# A minibinder for the sheet and edge strand of a bacterial glucokinase

A tryptophan is the landmark of this site, set in a β-sheet among valines and leucines, with an open strand edge across the sheet and arginines on a helix beyond. The target is a glucokinase sequence from Gammaproteobacteria, possibly a single domain, and the binder has 63 residues. Every structure here is computed, and every verdict on binding is drawn from those predicted interfaces rather than measured.

Target: MNNDNKRSAGGLGLVGDIGGTNARFALWRGQRLDSIEVLACADYPRPELAVRDYLARIGESVANIDSVCLAGAGPVGAADFRFTNNHWVINRAAFREELGLDHLLLVN

Starting binder: QFLFLLYSPEEKETIYYMIVMAKMLQKLIEKNEGVYDRVESEEEIEEFAEENEEEIEEILKNV

The binder lays its first helix across the sheet, from the target's Trp28 to its Leu105. A short binder strand pairs with the target's edge, from Asp102 to Asn108, and a second helix touches the margins. Each mutant is compared with the template, the best design up to that point.

## G34N

The binder's Gly34, in the loop before its strand, makes a backbone hydrogen bond to the target's His103. For the G34N variant, predicted affinity holds steady, and the template stays. Asn34 finds no lasting partner, but neighboring Val35 now pairs with the target's Leu104, which may offset the lost bond.

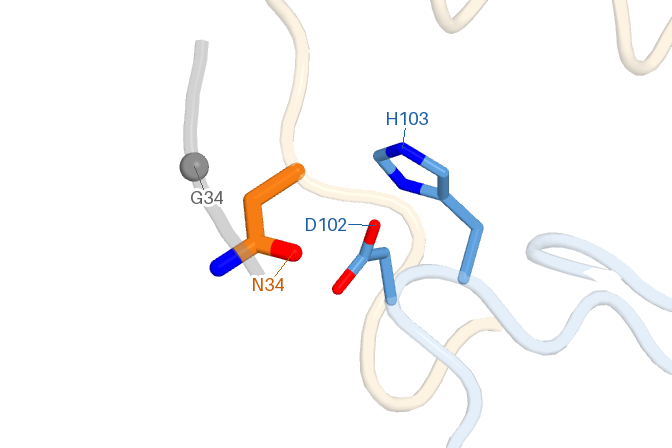
G34N near the target's Asp102 and His103, with the old binder overlaid on the new pose, the old side chain gray, the new one orange and target residues blue. Throughout, dashed lines are the polar contacts of just the one model drawn; the text counts only contacts that most of the models share.

## E42K

Glu42, in the binder's second helix, pairs backbone to backbone with the target's Asn108. With E42K, the binder is predicted to grip about as well, so the substitution is not kept. Lys42 pairs in the same way, and a main-chain contact plausibly cares little about side-chain charge.

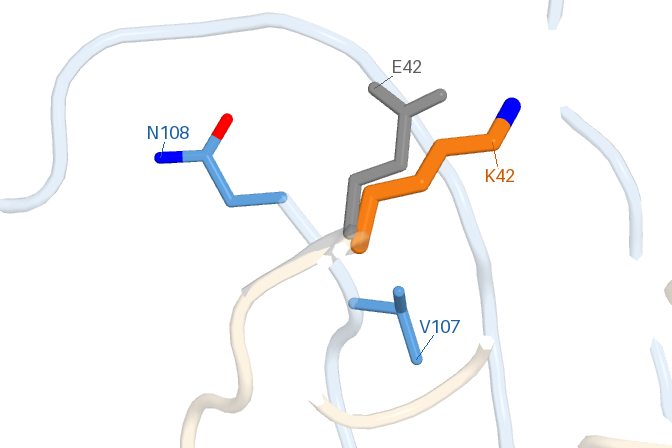
E42K beside the target's Val107 and Asn108.

## M21I

Met21, in the binder's first helix, rests on the target's Val15, Cys69, Leu70 and Ala71. Introducing M21I conserves the computed affinity, and methionine stays. Isoleucine keeps these partners and adds the target's Val107, while the binder's Leu25 loses some packing. This nonpolar patch seems to accept either shape.

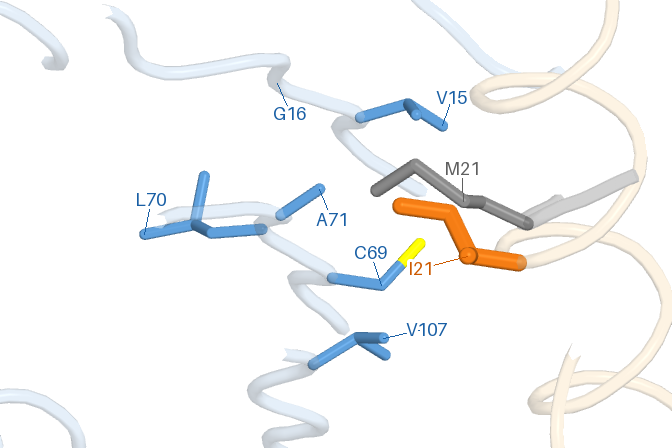
M21I among the target's Val15, Cys69, Leu70, Ala71 and Val107.

## E10N and L28V

In the binder's first helix, Glu10 has no regular partner and Leu28 leans on the target's Leu105. This mutant is classed as neutral for predicted affinity and is set aside. Asn10 is equally unengaged, and the shorter Val28 only grazes the target's His103 and Leu105, suggesting that the leucine contact is peripheral.

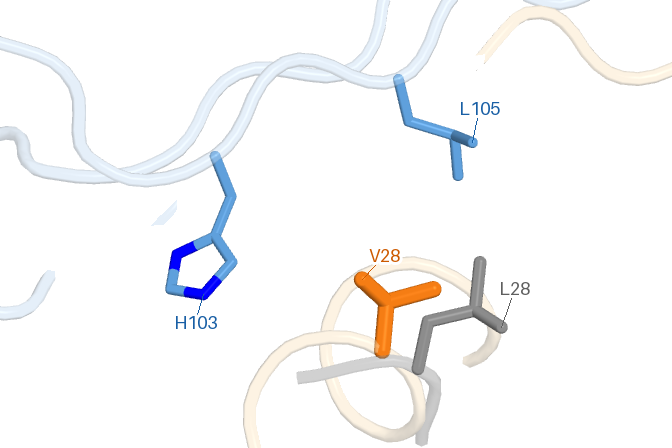
L28V near the target's His103 and Leu105.

## M18K

The binder's Met18 reaches from the first helix to the target's Val15, Phe25, Ala26 and Leu33. M18K would seem to leave predicted affinity lower, and it is dropped. Lysine still meets Val15 and Leu33 but trades the others for the target's Arg24. The likely cost is a positive charge placed on nonpolar surface, beside an arginine of like charge.

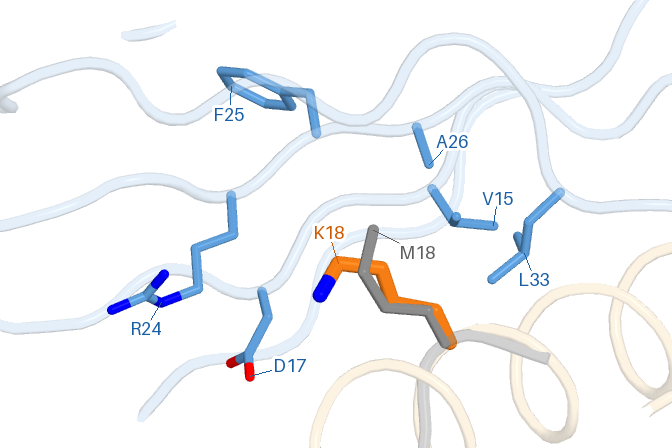
M18K with the target's Val15, Arg24, Phe25, Ala26 and Leu33.

## Y17F and R38Q

The binder's Tyr17 touches the target's Ala71, while Arg38 in the binder strand pairs with the backbone of the target's Leu104 and Leu106. The mutant performs on par with the template in the prediction and is not adopted. Phe17 keeps Ala71 and adds the target's Asp17, and Gln38 preserves the pairing. Neither the hydroxyl nor the positive charge appears necessary.

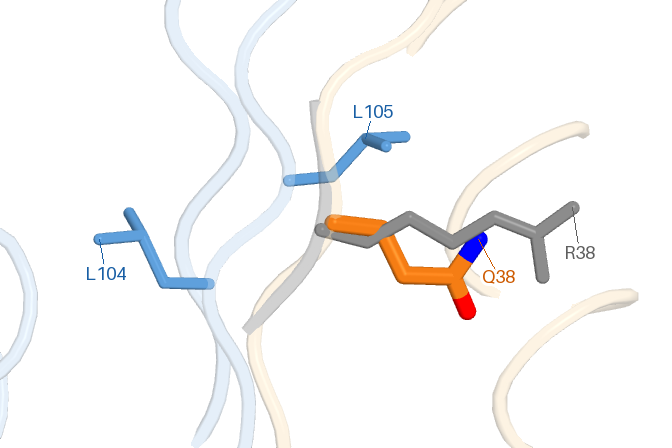
R38Q alongside the target's Leu104 and Leu105.

## I19F and V35I

Ile19 in the binder's first helix contacts the target's Leu33, and Val35 in the binder loop contacts the target's Asp102. For this mutant, predicted affinity declines, so both substitutions are discarded. Ile35 keeps its partner, and Phe19 extends to the target's Trp28 as the binder's Ile59 loses touch with that ring. Crowding by the phenyl group is possible, but the effects of the two substitutions cannot be separated.

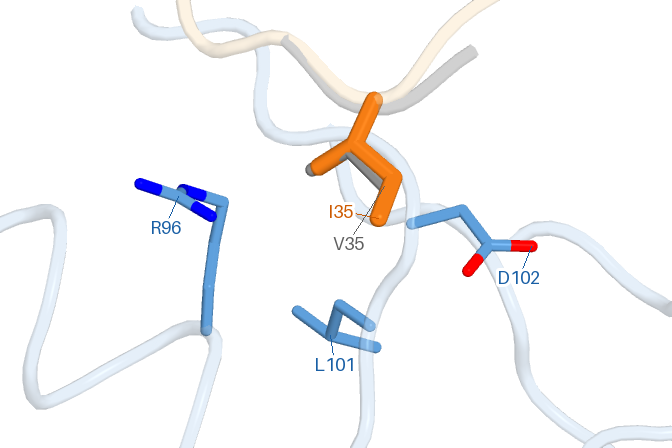
V35I near the target's Arg96, Leu101 and Asp102.

## K23E

Lys23, in the binder's first helix, lies against the target's Trp28 and hydrogen-bonds to its Gln31. With K23E, the modelled grip is about the same, and the template is unchanged. Glutamate loses the bond and scarcely reaches the ring, while the binder's Ile19 picks up contact with it. The lysine's interactions appear replaceable.

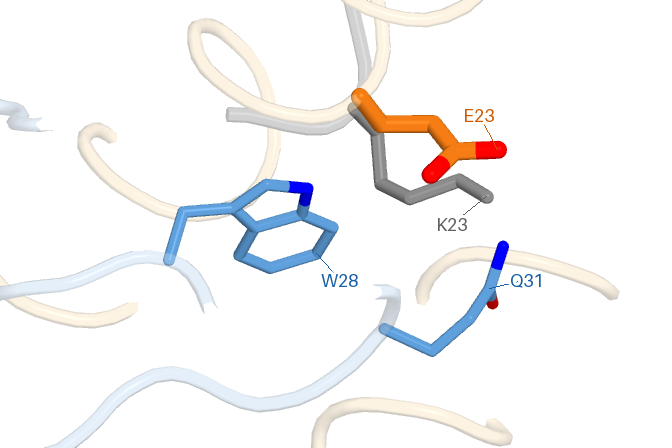
K23E beside the target's Trp28 and Gln31.

## I15R and D37E

The binder's Ile15 sits against the target's Ile36. Asp37, in the binder strand, forms salt bridges with the target's Arg92 and Arg96 and touches its Leu104. Together, I15R and D37E compromise predicted affinity, and neither is kept. Arg15 makes only glancing contact with the target's Leu33 and Ile36, and Glu37 retains Arg92 alone. Either the lost nonpolar packing or a carboxylate too long to engage both arginines could be responsible.

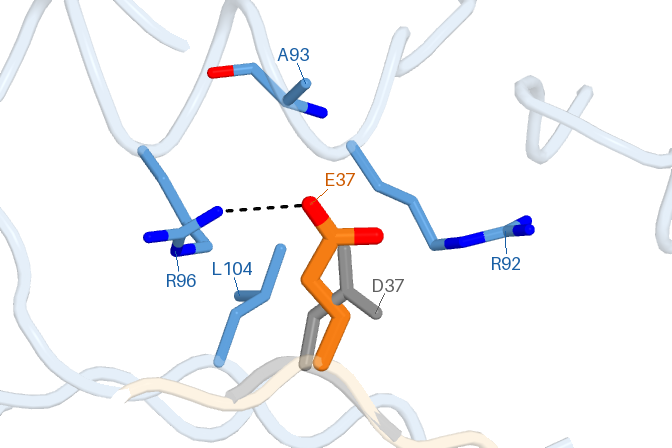
D37E with the target's Arg92, Arg96 and Leu104.

## K23L and Y36G

The binder's Lys23 contacts the target's Trp28 and Gln31. Tyr36, in the binder strand, pairs with the backbone of the target's Asp102 and Leu104 and leans on its His103. This mutant is classed as enhancing predicted affinity and becomes the template.

Leu23 stays on Trp28, joined by the binder's Ile19, and the binder's Glu55 takes over hydrogen bonding to Gln31. Gly36 keeps the pairing without any side chain. Leucine may suit the indole ring, or removing tyrosine may ease the strand's fit, but neither substitution is isolated here.

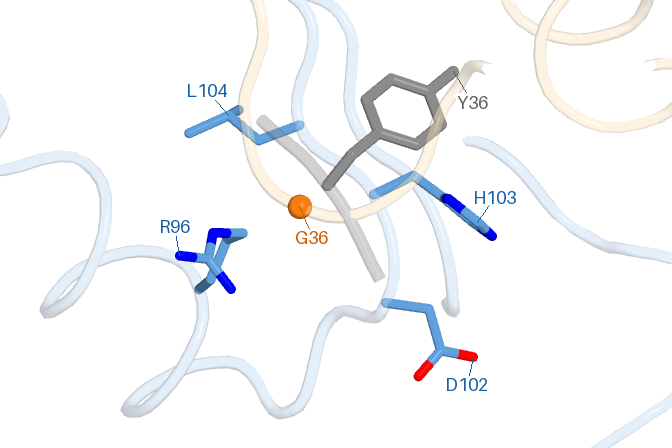
Y36G along the target's Asp102, His103 and Leu104, near Arg96.

## R38I

The binder's Arg38 holds the target's Leu104 and Leu106 through its backbone. R38I would seem to leave computed affinity where it was, and arginine stays. Isoleucine keeps the pairing and adds contact with the target's Leu105, to no evident benefit. As with glutamine, the main chain appears to do the work.

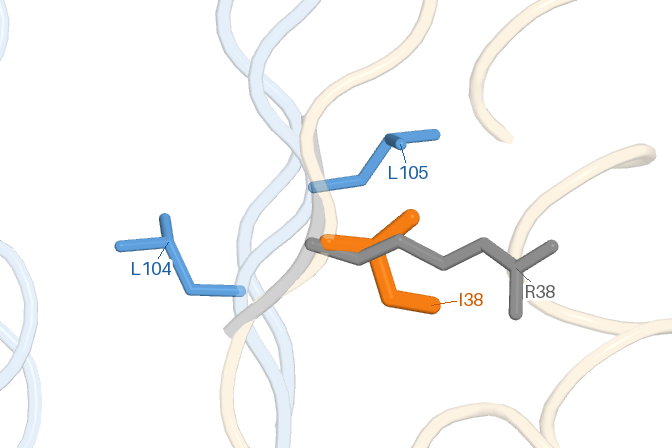
R38I against the target's Leu104 and Leu105.

## G36V

Gly36 in the binder strand offers only backbone to the target's Asp102 and Leu104. The G36V mutant is predicted to outperform the template and replaces it.

Val36 keeps the Leu104 pairing, gives up Asp102, and both packs against and hydrogen-bonds to the target's His103. The binder's Val35 and Asp37 also settle against the target's Arg96. Because this substitution comes alone, the gain belongs to it. Valine favors strand geometry and probably steadies a segment that glycine leaves flexible, covering His103 with less bulk than tyrosine.

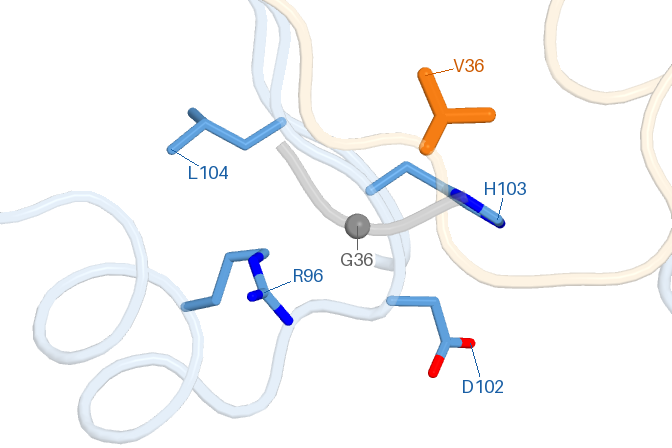
G36V with the target's Arg96, Asp102, His103 and Leu104.

## L23A and I45V

The binder's Leu23 rests on the target's Trp28, and Ile45 in the binder's second helix rests on the target's Val107. For this mutant, predicted affinity holds steady, and the template stays. Val45 keeps its partner, whereas Ala23 hardly reaches Trp28 and the binder's Ile19 slips off it. Such tolerance argues against Leu23 being essential.

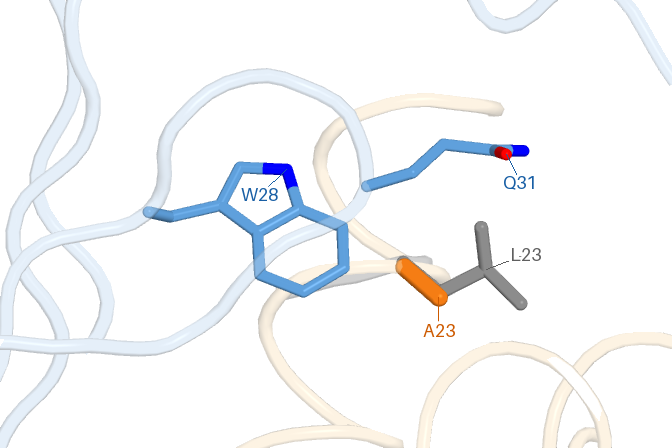
L23A, from the mutant with I45V, beside the target's Trp28 and Gln31.

## L23A and G34T

The binder's Leu23 again starts on the target's Trp28, while its Gly34 now only brushes the target's His103. With L23A and G34T, the binder is predicted to grip less well, and the pair is dropped. Ala23 touches the ring and Thr34 makes a backbone hydrogen bond to His103, so these contacts do not explain the decline. Since L23A is tolerated alongside I45V, suspicion falls on threonine, whose β-branch may strain a loop that accepts glycine or asparagine.

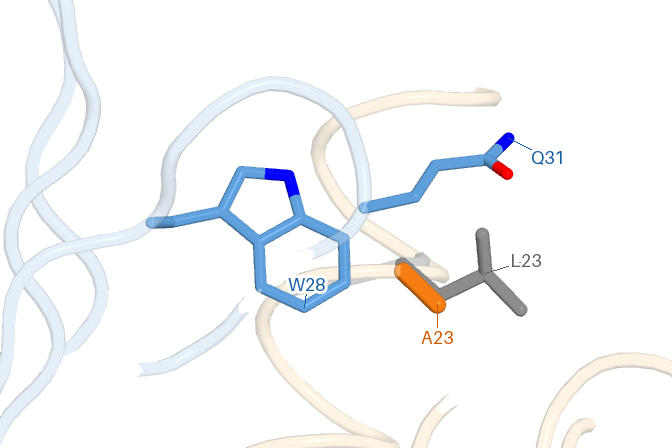
L23A, from the mutant with G34T, beside the target's Trp28 and Gln31.

## N62K

Asn62, near the binder's C-terminus, lies against the target's Arg32. Introducing N62K conserves predicted affinity, and it is not carried forward. Lysine makes only faint contact with the arginine, so this outlying interaction probably contributes little.

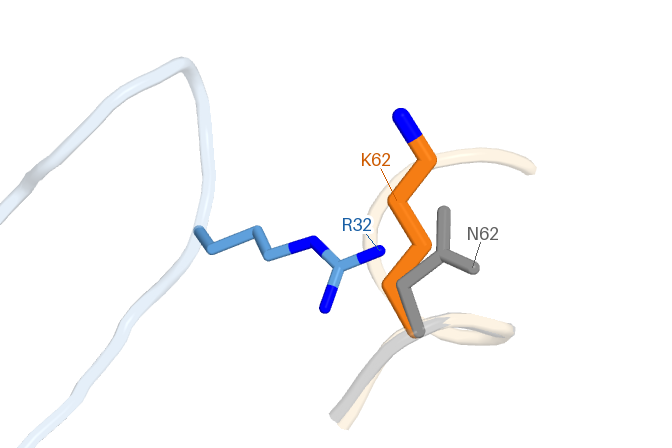
N62K near the target's Arg32.

## Y17T and E40M

The binder's Tyr17 touches the target's Ala71. Glu40, in the binder strand, lies on the target's Leu105 and pairs with the backbone of its Leu106 and Asn108. The mutant is classed as neutral for predicted affinity and is set aside. Thr17 has no stable contact, the binder's Thr14 gains a hydrogen bond to the target's Asp17, and Met40 repeats the glutamate's contacts. Removing the charge at position 40 brings no evident gain in this combination.

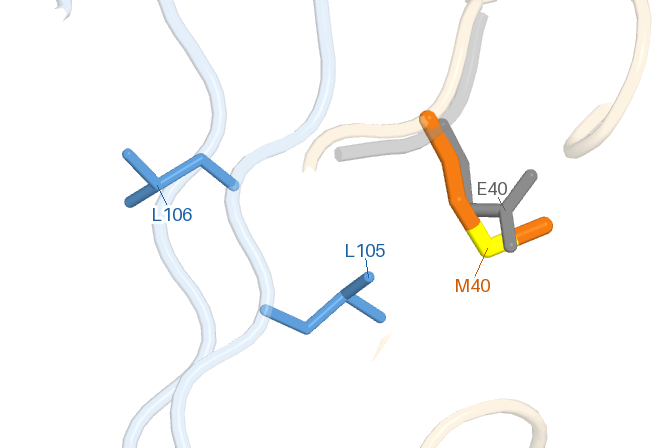
E40M beside the target's Leu105 and Leu106.

## Y17L and E40V

The same binder residues change, Tyr17 on the target's Ala71 and Glu40 on its Leu105 and edge backbone. Y17L with E40V would seem to leave predicted affinity higher, and this mutant becomes the template.

Leu17 only skims the target's Asp17 and Ala71. Val40 keeps the pairing and spans the target's Leu105 and Val107. The binder's Thr14 again bonds to the target's Asp17, but it does so in the neutral Y17T and E40M mutant too. A strand-favoring valine with wider nonpolar contact is therefore the likelier cause, although Leu17 may contribute.

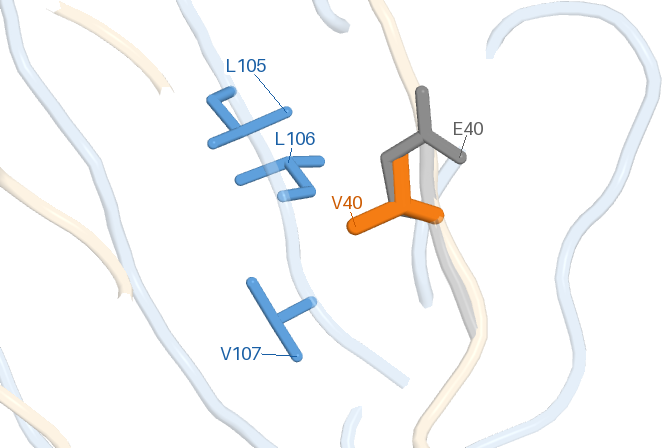
E40V against the target's Leu105, Leu106 and Val107.

## A22G and N62K

Ala22 in the binder's first helix abuts the target's Trp28, and the binder's Asn62 now just grazes the target's Arg32. The mutant is computed to perform on par with the template, which stays. Gly22 exchanges packing for a backbone hydrogen bond to Trp28, and Lys62 remains marginal. The new bond may compensate for the missing methyl group.

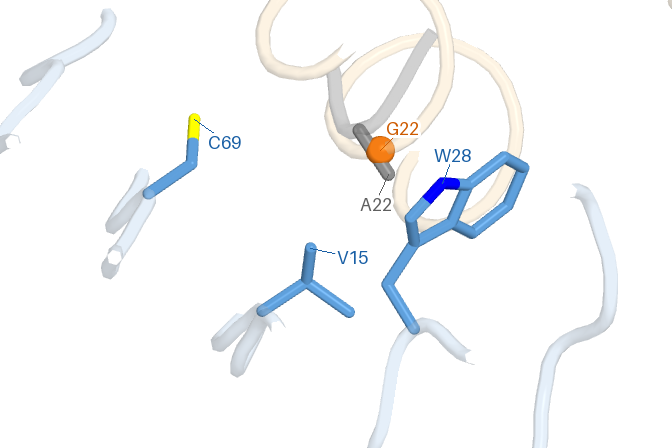
A22G with the target's Val15, Trp28 and Cys69.

## I19M and I29R

In the binder's first helix, Ile19 contacts the target's Trp28 and Leu33, and Ile29 contacts its His103. For this mutant, predicted affinity declines, and neither substitution is kept.

Met19 retains both partners. Arg29 leaves His103 to form a salt bridge with the target's Asp66, hydrogen-bond to the backbone of its Gly11 and rest on its Ser67, while the binder's Val36 loses its bond to His103. The new polar contacts may not repay that loss, though methionine could share the blame.

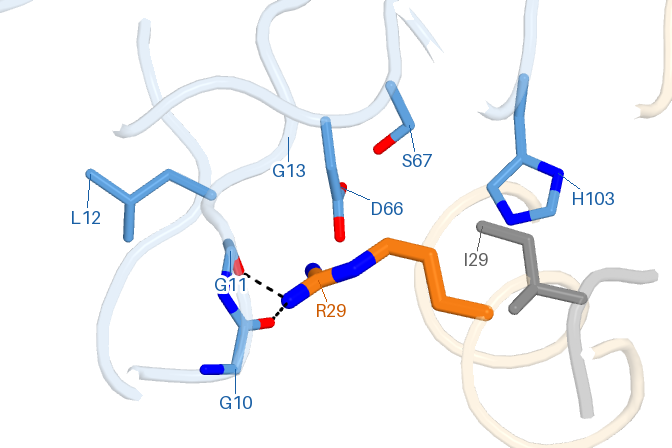
I29R among the target's Gly11, Asp66, Ser67 and His103.

## The resulting design

The best design overall is the template set by Y17L and E40V: QFLFLLYSPEEKETIYLMIVMALMLQKLIEKNEGVVDRVVSEEEIEEFAEENEEEIEEILKNV

It differs from the start by Y17L, K23L, Y36V and E40V. Its interface is modelled with confidence, and it is predicted to bind far better than the starting binder.

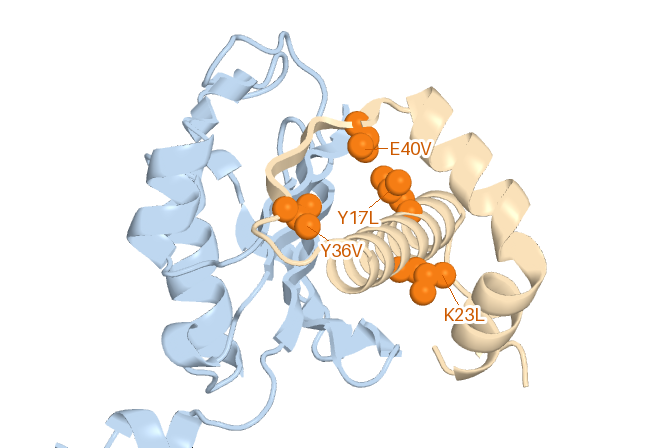
The final complex, with the target pale blue, the binder pale orange and side chains that differ from the start as orange spheres.

## What this target wants from a binder

The predictions favor a binder strand paired along the target's edge from His103 to Asn108, with compact, β-branched side chains facing the sheet. Valine at binder position 36, against the target's His103, has the clearest support. Valine at 40, over the target's Leu105 and Val107, is probably helpful too. Between them, Asp37 is worth keeping for the target's Arg92 and Arg96, as is Val39 for its Val76 and Leu106. Binder positions 38 and 42 contribute mainly backbone and accept varied side chains.

On the binder's first helix, the predictions favor nonpolar residues over the sheet: methionine at 18, methionine or isoleucine at 21, and the existing Ile19, Leu25 and Ile29. Position 22 is small in every design that covers the target's Trp28, while positions 17, 23 and 62 are more forgiving.

The clearest thing to avoid is lysine at binder position 18. Arginine at 15 or 29, phenylalanine or methionine at 19, threonine at 34, isoleucine at 35 and glutamate at 37 also warrant caution, though each is predicted to weaken binding only as part of a pair.